The target is a DUF523 domain-containing protein from Bacillota. The site considered here combines parts of its helices, strands and loops, and the binder is a 65-residue helical minibinder.

Target sequence: MKIGMSACLAGRNCKYNGKNNLNEKVMKQFENDKIILVCPEQLGGLDTPRIPCEIRSGRAVNREGTDVTEQFEQGADAAFELVKDCDLVVLQPRSPSCGASHVYDGTFSGKLVEGCGIFAKKCKMSNIPIMEAESEK

Starting binder sequence: NRREEREVLQAIADMKAQGFSPTMVSLTEEFLERVMKRLGEAEQRRLLRIFLRIHRRMLRAAAAQ

Here is the predicted structure of the unmutated complex.
């Protein structure tokens, strides 16, 4: 099968802080599939490392107050072009791009709310099955 | 597509019994609802069968742990 995946889950150092979210359980689960890795924030032209962002009222705003929604949307479009023919998309939870169920609320206080990231929303509208990666033990 | 829908509903029940997270269960329920409400029979069958293939692999991987 062909699997679209948040690049940080595969160990790519593409998080806002230059680190990753390597999930060995997820990588094992799909080890025999064709994996398409995407980082929508990098594809949208944001640097690594970068100032962290949260979603506020449907917009991506960084901790310094800069609205970077256009970059997130451009990255989501580019990432979607790469995964649009995949059988499944496996997403990093709580991410302002990739979170499919919850996102931080835009106050940079660690508060989660129901909602989805900008890329995840595009995937949901496309009818591709979505899975969030579960935390490793 | 009633058969495939019934199989996905059983898969959701199996996910709950196997201890899959509430988030993964909810995402699956949302997927089924979108497919059944938005798409014609041929596309419903295609997407539900793709999901069922994924689900069987997830169960097999879980059993091997």
């Amino acid at each position: 099968m062909k699997i679209g995946m948040s690049a940080c889950l595969a160990g790519r150092n593409c998080k806002y802080n230059g680190k990753n979210n390597l999930n060995e359980k997820v990588m094992k689960q799909f080890e025999n599939d064709k994996i398409i890795l995407v980082c929508p924030e990098q594809l949208g032209g944001l640097d690594t490392p970068r100032i962290p962002c949260e979603i506020r009222s449907g917009r991506a705003v960084n901790r310094e107050g800069t609205d970077v929604t256009e970059q997130f949307e451009q990255g989501a479009d580019a990432a979607f072009e790469l995964v649009k023919d995949c059988d499944l998309v496996v997403l990093q939870p709580r991410s302002p791009s990739c979170g499919a169920s919850h996102v931080y609320d835009g106050t940079f206080s660690g508060k989660l709310v129901e909602g989805c990231g900008i890329f995840a929303k595009k995937c949901k509208m496309s009818n591709i099955p979505i899975m969030e990666a579960e935390s490793e033990k | 597509n009633r058969r495939e829908e019934r199989e996905v509903l059983q898969a959701i029940a199996d996910m709950k019994a196997q201890g899959f997270s509430p988030t993964m269960v909810s995402l699956t329920e949302e997927f089924l609802e979108r497919v059944m409400k938005r798409l014609g029979e041929a596309e419903q069958r295609r997407l539900l069968r793709i999901f069922l293939r994924i689900h069987r692999r997830m169960l097999r991987a879980a059993a091997a742990q």

At the site, nonpolar target residues such as M1, F30, L88 and the stretch from I128 to M131 are accompanied by charged ones, including D33, D87, K124, E132 and E134. All structures and binding effects described here are predicted by computation, with nothing measured in an experiment.

Each design makes one or two replacements in the baseline, meaning the best binder so far. The first baseline is the starting sequence, which cannot be placed on the target with confidence.

## Design 1

Q: What do T28->A in the binder's helix 2 and L47->R in its helix 3 do together?

A: The pair is predicted to improve binding. The binder now takes a defined position, with R47 just brushing target C86, S126, N127 and I128, while A28 makes no consistent contact. These sparse contacts do not explain the gain, and neither replacement can be credited alone. Both enter the baseline.

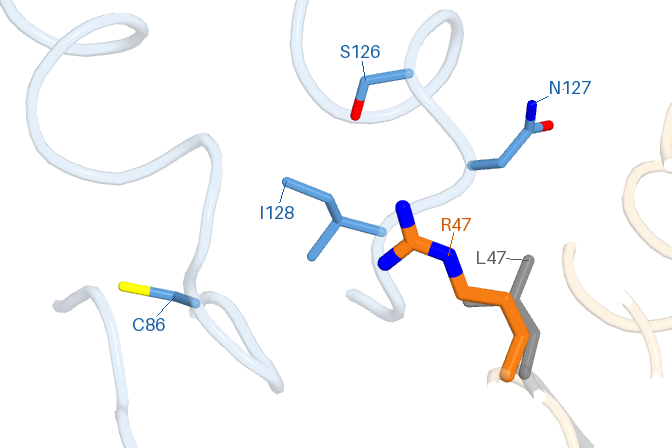
L47->R near target C86, S126, N127 and I128, with the old side chain gray, the new one orange and target residues blue. These views use one predicted model apiece and draw its polar contacts as dashes; a bond that most other predictions lack is treated as absent in the text.

## Design 2

Q: How does L27->A in helix 2 fare alongside R53->M in helix 3?

A: Predicted binding is much weaker. In the baseline, binder L27 rests against target A100, I130 and M131, and binder R53 against target M1. The variant has no reliable placement. Alanine may leave a nonpolar gap, but either replacement could be responsible.

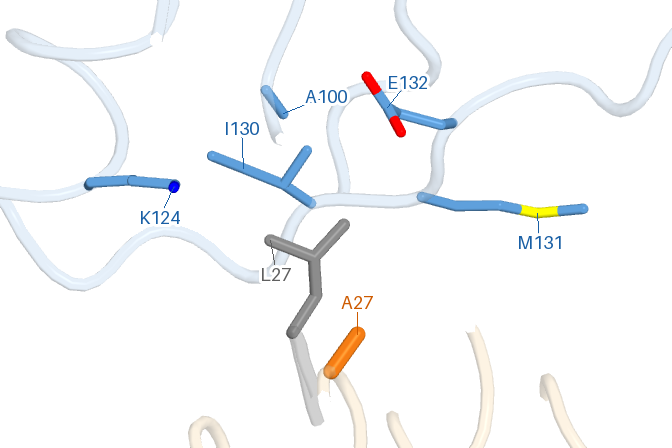
L27->A with target A100, I130 and M131.

## Design 3

Q: What follows from M58->S in helix 3?

A: The design ranks lower. Binder M58 lies against target Q29 and M131, and with serine the binding arrangement becomes uncertain. Losing methionine's nonpolar surface is a likely cause.

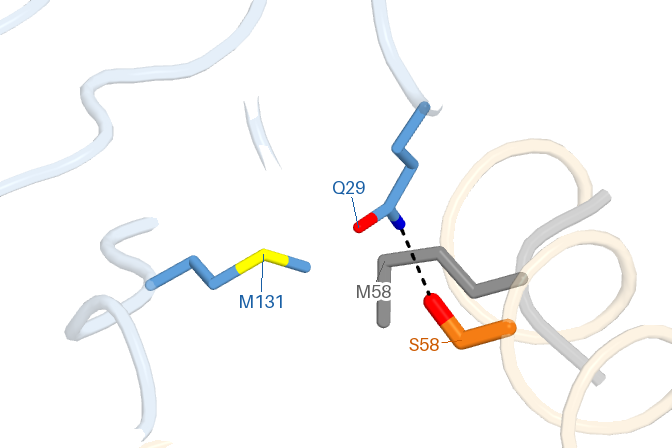
M58->S beside target Q29 and M131.

## Design 4

Q: What is the effect of two loop replacements, S21->D and L39->F?

A: They are predicted to impair binding. Binder S21 hydrogen-bonds to target E134, whereas aspartate sets a negative charge beside that acid. F39 meets target N127 more fully than leucine does. Elsewhere, binder R47 gains a hydrogen bond to the target's N127 backbone, and binder L27 loses target M131. The missing serine bond is a plausible cause, though the pair does not isolate it.

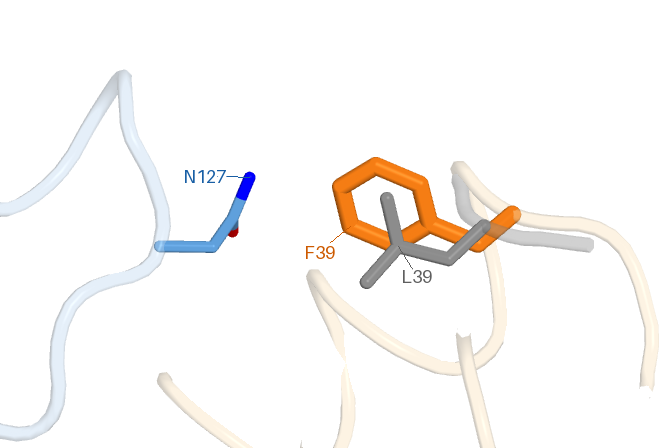
L39->F beside target N127.

## Design 5

Q: What if L39->F is paired with L27->F?

A: This design ranks far lower. Without a dependable pose, neither binder L27's packing against target A100, I130 and M131 nor binder L39's light touch on target N127 has a clear counterpart. A rigid ring may fit poorly at position 27, but the two effects are not separated here.

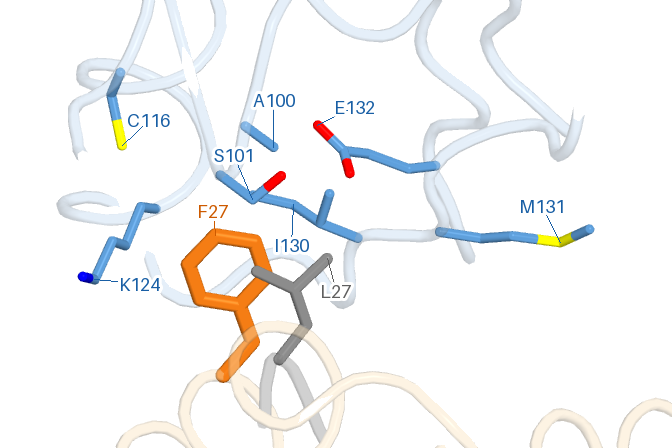
L27->F amid target residues including A100, I130 and M131.

## Design 6

Q: How does the loop respond to S21->K?

A: The replacement is predicted to be highly damaging. It removes the hydroxyl that bonds to target E134, and the binder's placement becomes unclear. Although lysine complements the acid's charge, the position seems to need a short hydrogen-bond donor.

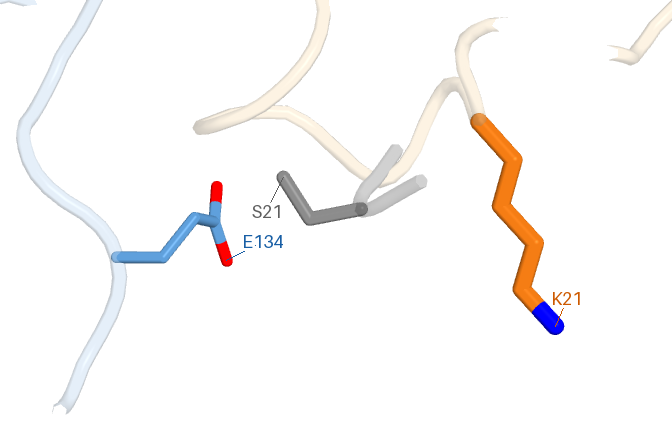
S21->K near target E134, with the variant laid onto the earlier design's pose.

## Design 7

Q: What does R34->W do in helix 2?

A: Predicted binding is far weaker. Binder R34 hydrogen-bonds to the backbone of target K124, and no convincing complex emerges with tryptophan. The bulky ring probably cannot reproduce arginine's flexible reach to that backbone.

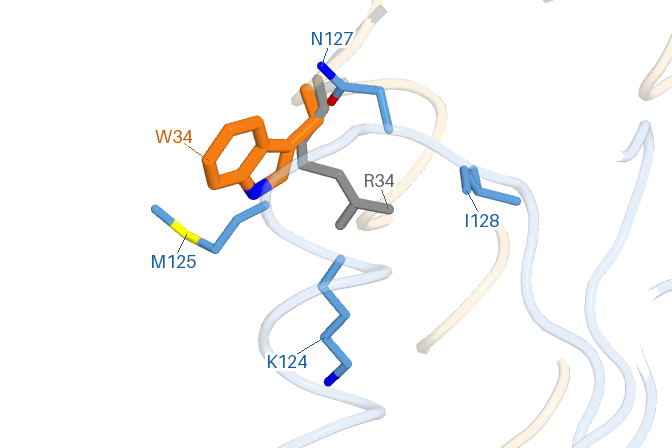
R34->W with target K124, M125, N127 and I128.

## Design 8

Q: What happens with L27->W alone?

A: It is predicted to impair binding severely. Leucine's fit against target A100, I130 and M131 gives way to an uncertain pose. Together with the paired alanine and phenylalanine designs, this suggests a preference for a medium-sized aliphatic side chain.

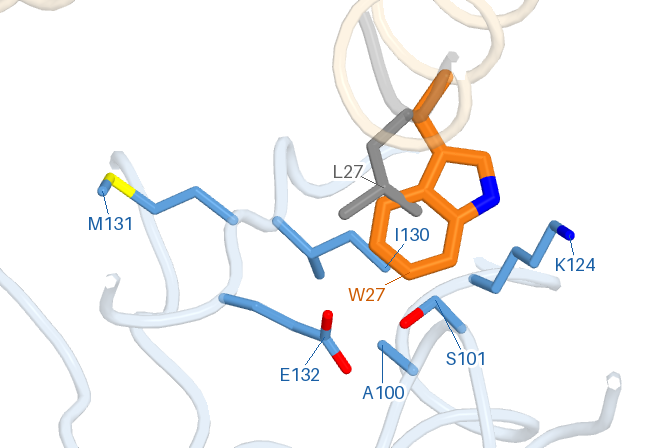
L27->W near target A100, I130 and M131.

## Design 9

Q: How does I54->V, which removes one carbon in helix 3, compare with the baseline?

A: It ranks higher and is carried forward. Isoleucine contacts target M1, D87 and L88, and valine keeps M1 and L88. Binder R57 gains packing against target M1, while binder L27 loses contact with target I130 and M131. The smaller side chain may let the helix settle differently, but these mixed changes offer no clear explanation.

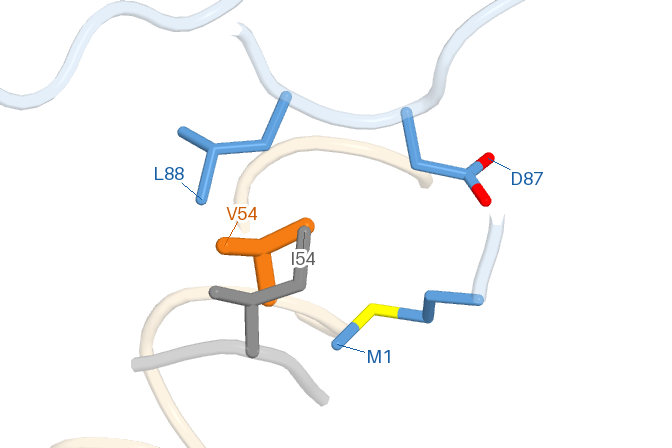
I54->V with target M1, D87 and L88.

## Design 10

Q: What comes of F31->Q in helix 2?

A: Predicted binding is much weaker. Binder F31 lies across target N127, I128 and P129, and the glutamine variant cannot be positioned reliably. A polar amide is probably a poor substitute for the broad nonpolar ring.

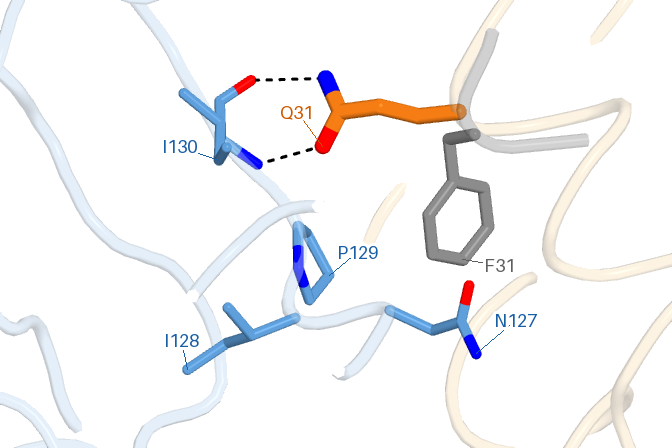
F31->Q beside target N127 through I130.

## Design 11

Q: What does the loop replacement S21->E bring?

A: It is predicted to be damaging. Glutamate touches target E134, but exchanges serine's hydrogen bond for two negative charges close together. As with aspartate and lysine, loss of the small donor probably matters, and repulsion may add to the cost here.

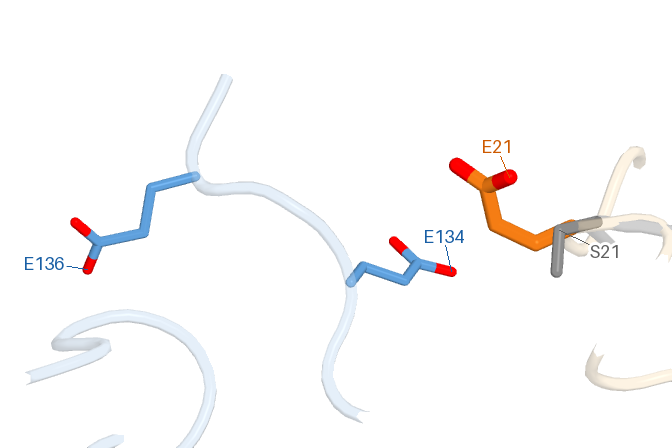
S21->E with target E134 and E136.

## Design 12

Q: How does F31->D fare in helix 2?

A: It ranks far lower. The ring that covers target N127, I128 and P129 is gone, and no trustworthy pose remains. Aspartate is short and costly to remove from water, so this result, like glutamine's, points to a need for nonpolar surface.

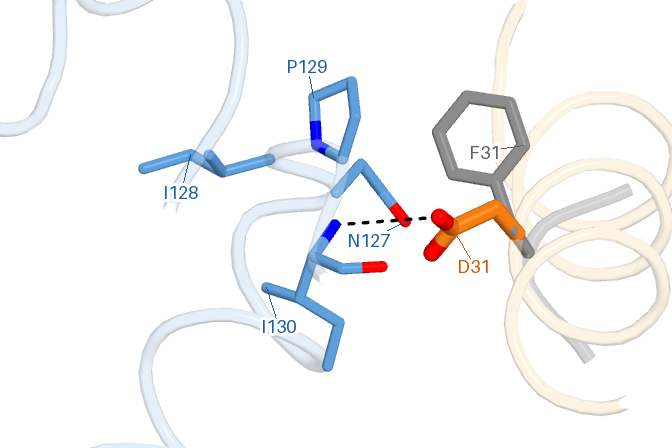
F31->D near target N127 through I130.

## Design 13

Q: What is the result of R57->M in helix 3?

A: It is predicted to impair binding greatly. Binder R57 both leans on target M1 and forms a salt bridge with target D33; with methionine, the pose is unresolved. Methionine offers a long side chain but no positive charge, which suggests that the salt bridge matters.

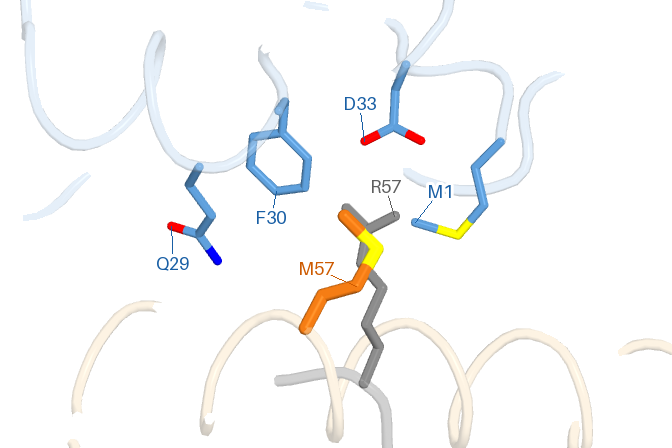
R57->M with target M1, Q29, F30 and D33.

## Design 14

Q: What does M24->N change in helix 2?

A: Predicted binding is much stronger, and this becomes the baseline. Methionine has no lasting target contact. Asparagine sits against target M131 and hydrogen-bonds to target E134 and the backbone of target E132. Binder S21 adds packing and a backbone hydrogen bond to target E134, and binder L27 regains target M131. The compact amide appears to reach both polar partners while helping its neighbours seat.

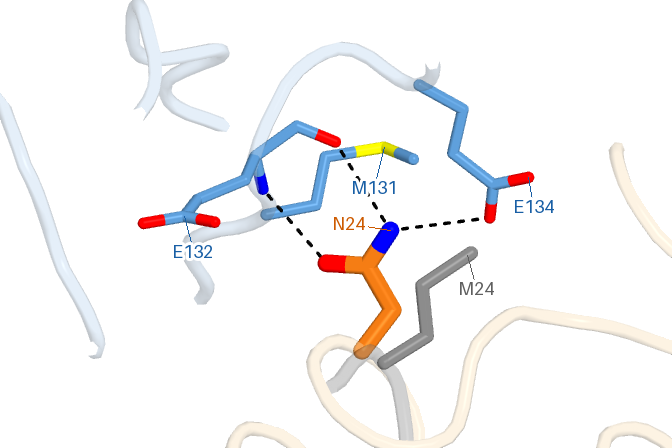
M24->N beside target M131, E132 and E134.

## Design 15

Q: How does M58->S behave with N24 and V54 in the binder?

A: It ranks far lower. Methionine's packing against target F30 and M131 is exchanged for a hydrogen bond to target Q29. Binder T23 and R53 gain contacts with target S101 and M1, respectively, but binder S21, F31 and F51 lose packing against target E134, N127 and P129. The new contacts apparently cannot make up for the lost packing.

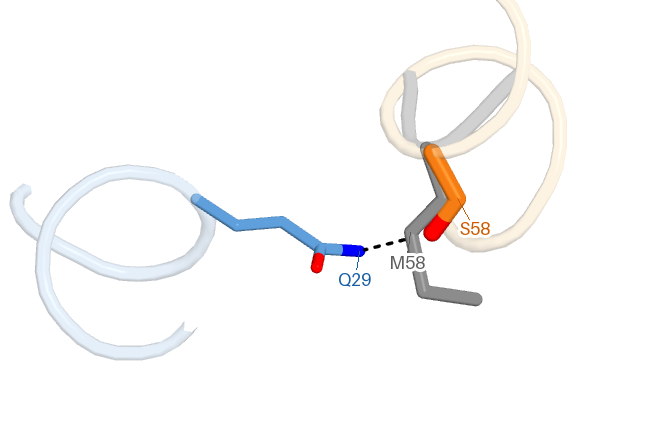
M58->S near target Q29, with the old binder laid onto the new pose.

## Design 16

Q: What follows from F51->M in helix 3?

A: The replacement is predicted to be very damaging. Binder F51 rests on target P129, while methionine finds no stable contact. Aromatic rings often stack well on proline, so shape probably matters here as well as nonpolar character.

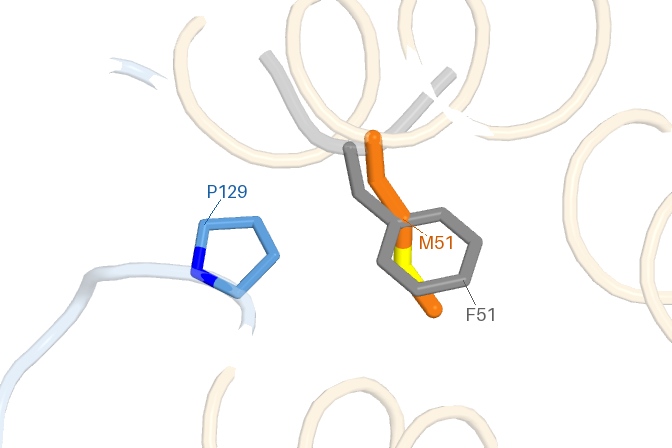
F51->M beside target P129.

## Design 17

Q: What does the loop replacement L39->F do by itself?

A: It is predicted to be tolerated, ranking about level with the baseline, which keeps leucine. Either side chain contacts target N127, although binder S21 loses its packing against target E134 in the variant. This hints that the accompanying replacements drive the losses in designs 4 and 5, though those use an earlier baseline.

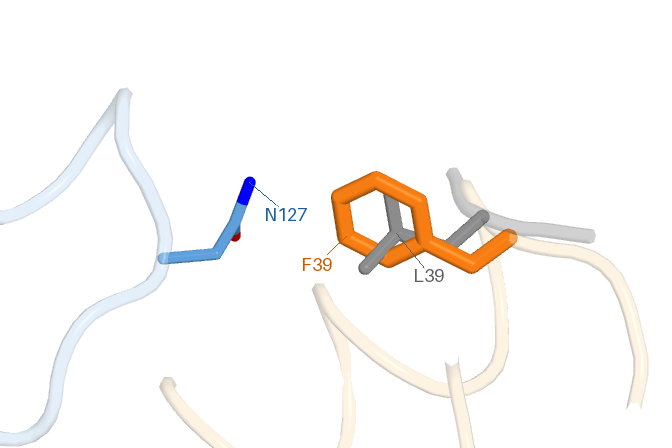
L39->F with target N127.

## Design 18

Q: How does M58->Q, of similar length, compare?

A: Predicted binding is far weaker. Glutamine keeps target M131 but contacts target Q29 in place of F30. Binder T23 and R53 gain the same contacts as in design 15, while binder S21, F31 and R34 lose packing against target E134, N127 and K124, respectively. Length alone seems insufficient without methionine's nonpolar character.

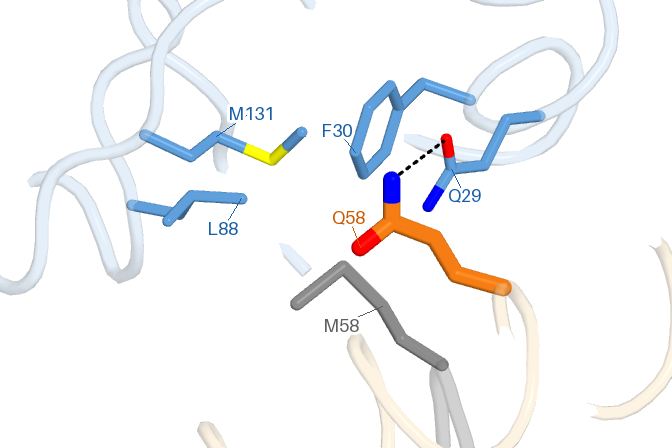
M58->Q among target Q29, F30, L88 and M131.

## Design 19

Q: What is the effect of N24->R in helix 2?

A: The design ranks much lower. Arginine touches target M131 and E134 and forms a salt bridge with the latter, but lacks asparagine's bond to the target's E132 backbone. Binder S21 loses its packing and backbone hydrogen bond to target E134, and binder L27 loses target M131. Like methionine, arginine may be too long for this close network.

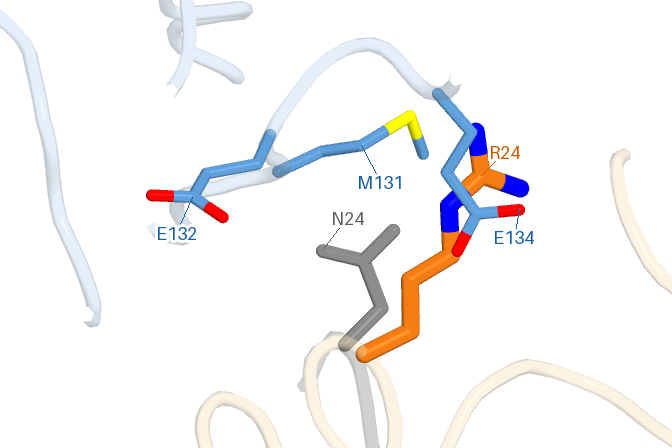
N24->R with target M131, E132 and E134.

## The best design

Design 14 is the best overall, with predicted binding far stronger than at the start and a confidently modelled interface. It carries M24->N, T28->A, L47->R and I54->V.

Final binder sequence: NRREEREVLQAIADMKAQGFSPTNVSLAEEFLERVMKRLGEAEQRRRLRIFLRVHRRMLRAAAAQ

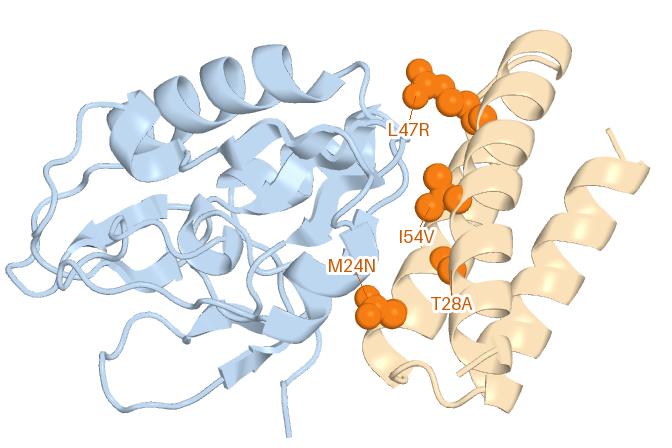
The whole final complex, with the target pale blue, the binder pale orange and side chains that differ from the start as orange spheres.

## What this target wants

The predictions favor nonpolar packing from the binder's helices 2 and 3. Leucine at 27 suits target A100, I130 and M131, phenylalanines at 31 and 51 meet the surface around target P129, and methionine at 58 reaches target F30 and M131. At 54, beside target M1 and L88, valine is preferred to isoleucine.

They also favor well-placed polar groups: a small serine at 21 and a compact asparagine at 24 for target E134 and the E132 backbone, and arginines at 34 and 57 for the target's K124 backbone and D33. Binder E30 and R53 form modelled salt bridges with target K124 and D87, but neither is tested alone, and binder A28 and R47 are supported only as a pair. Position 39 accepts leucine or phenylalanine.

The predictions argue against polar side chains at binder positions 31 and 58, charges at 21, long side chains at 24, large size changes at 27, and giving up the ring at 51 or the arginines at 34 and 57. On this surface, an added hydrogen bond or salt bridge is not expected to help if it costs the packing and backbone bonds around it.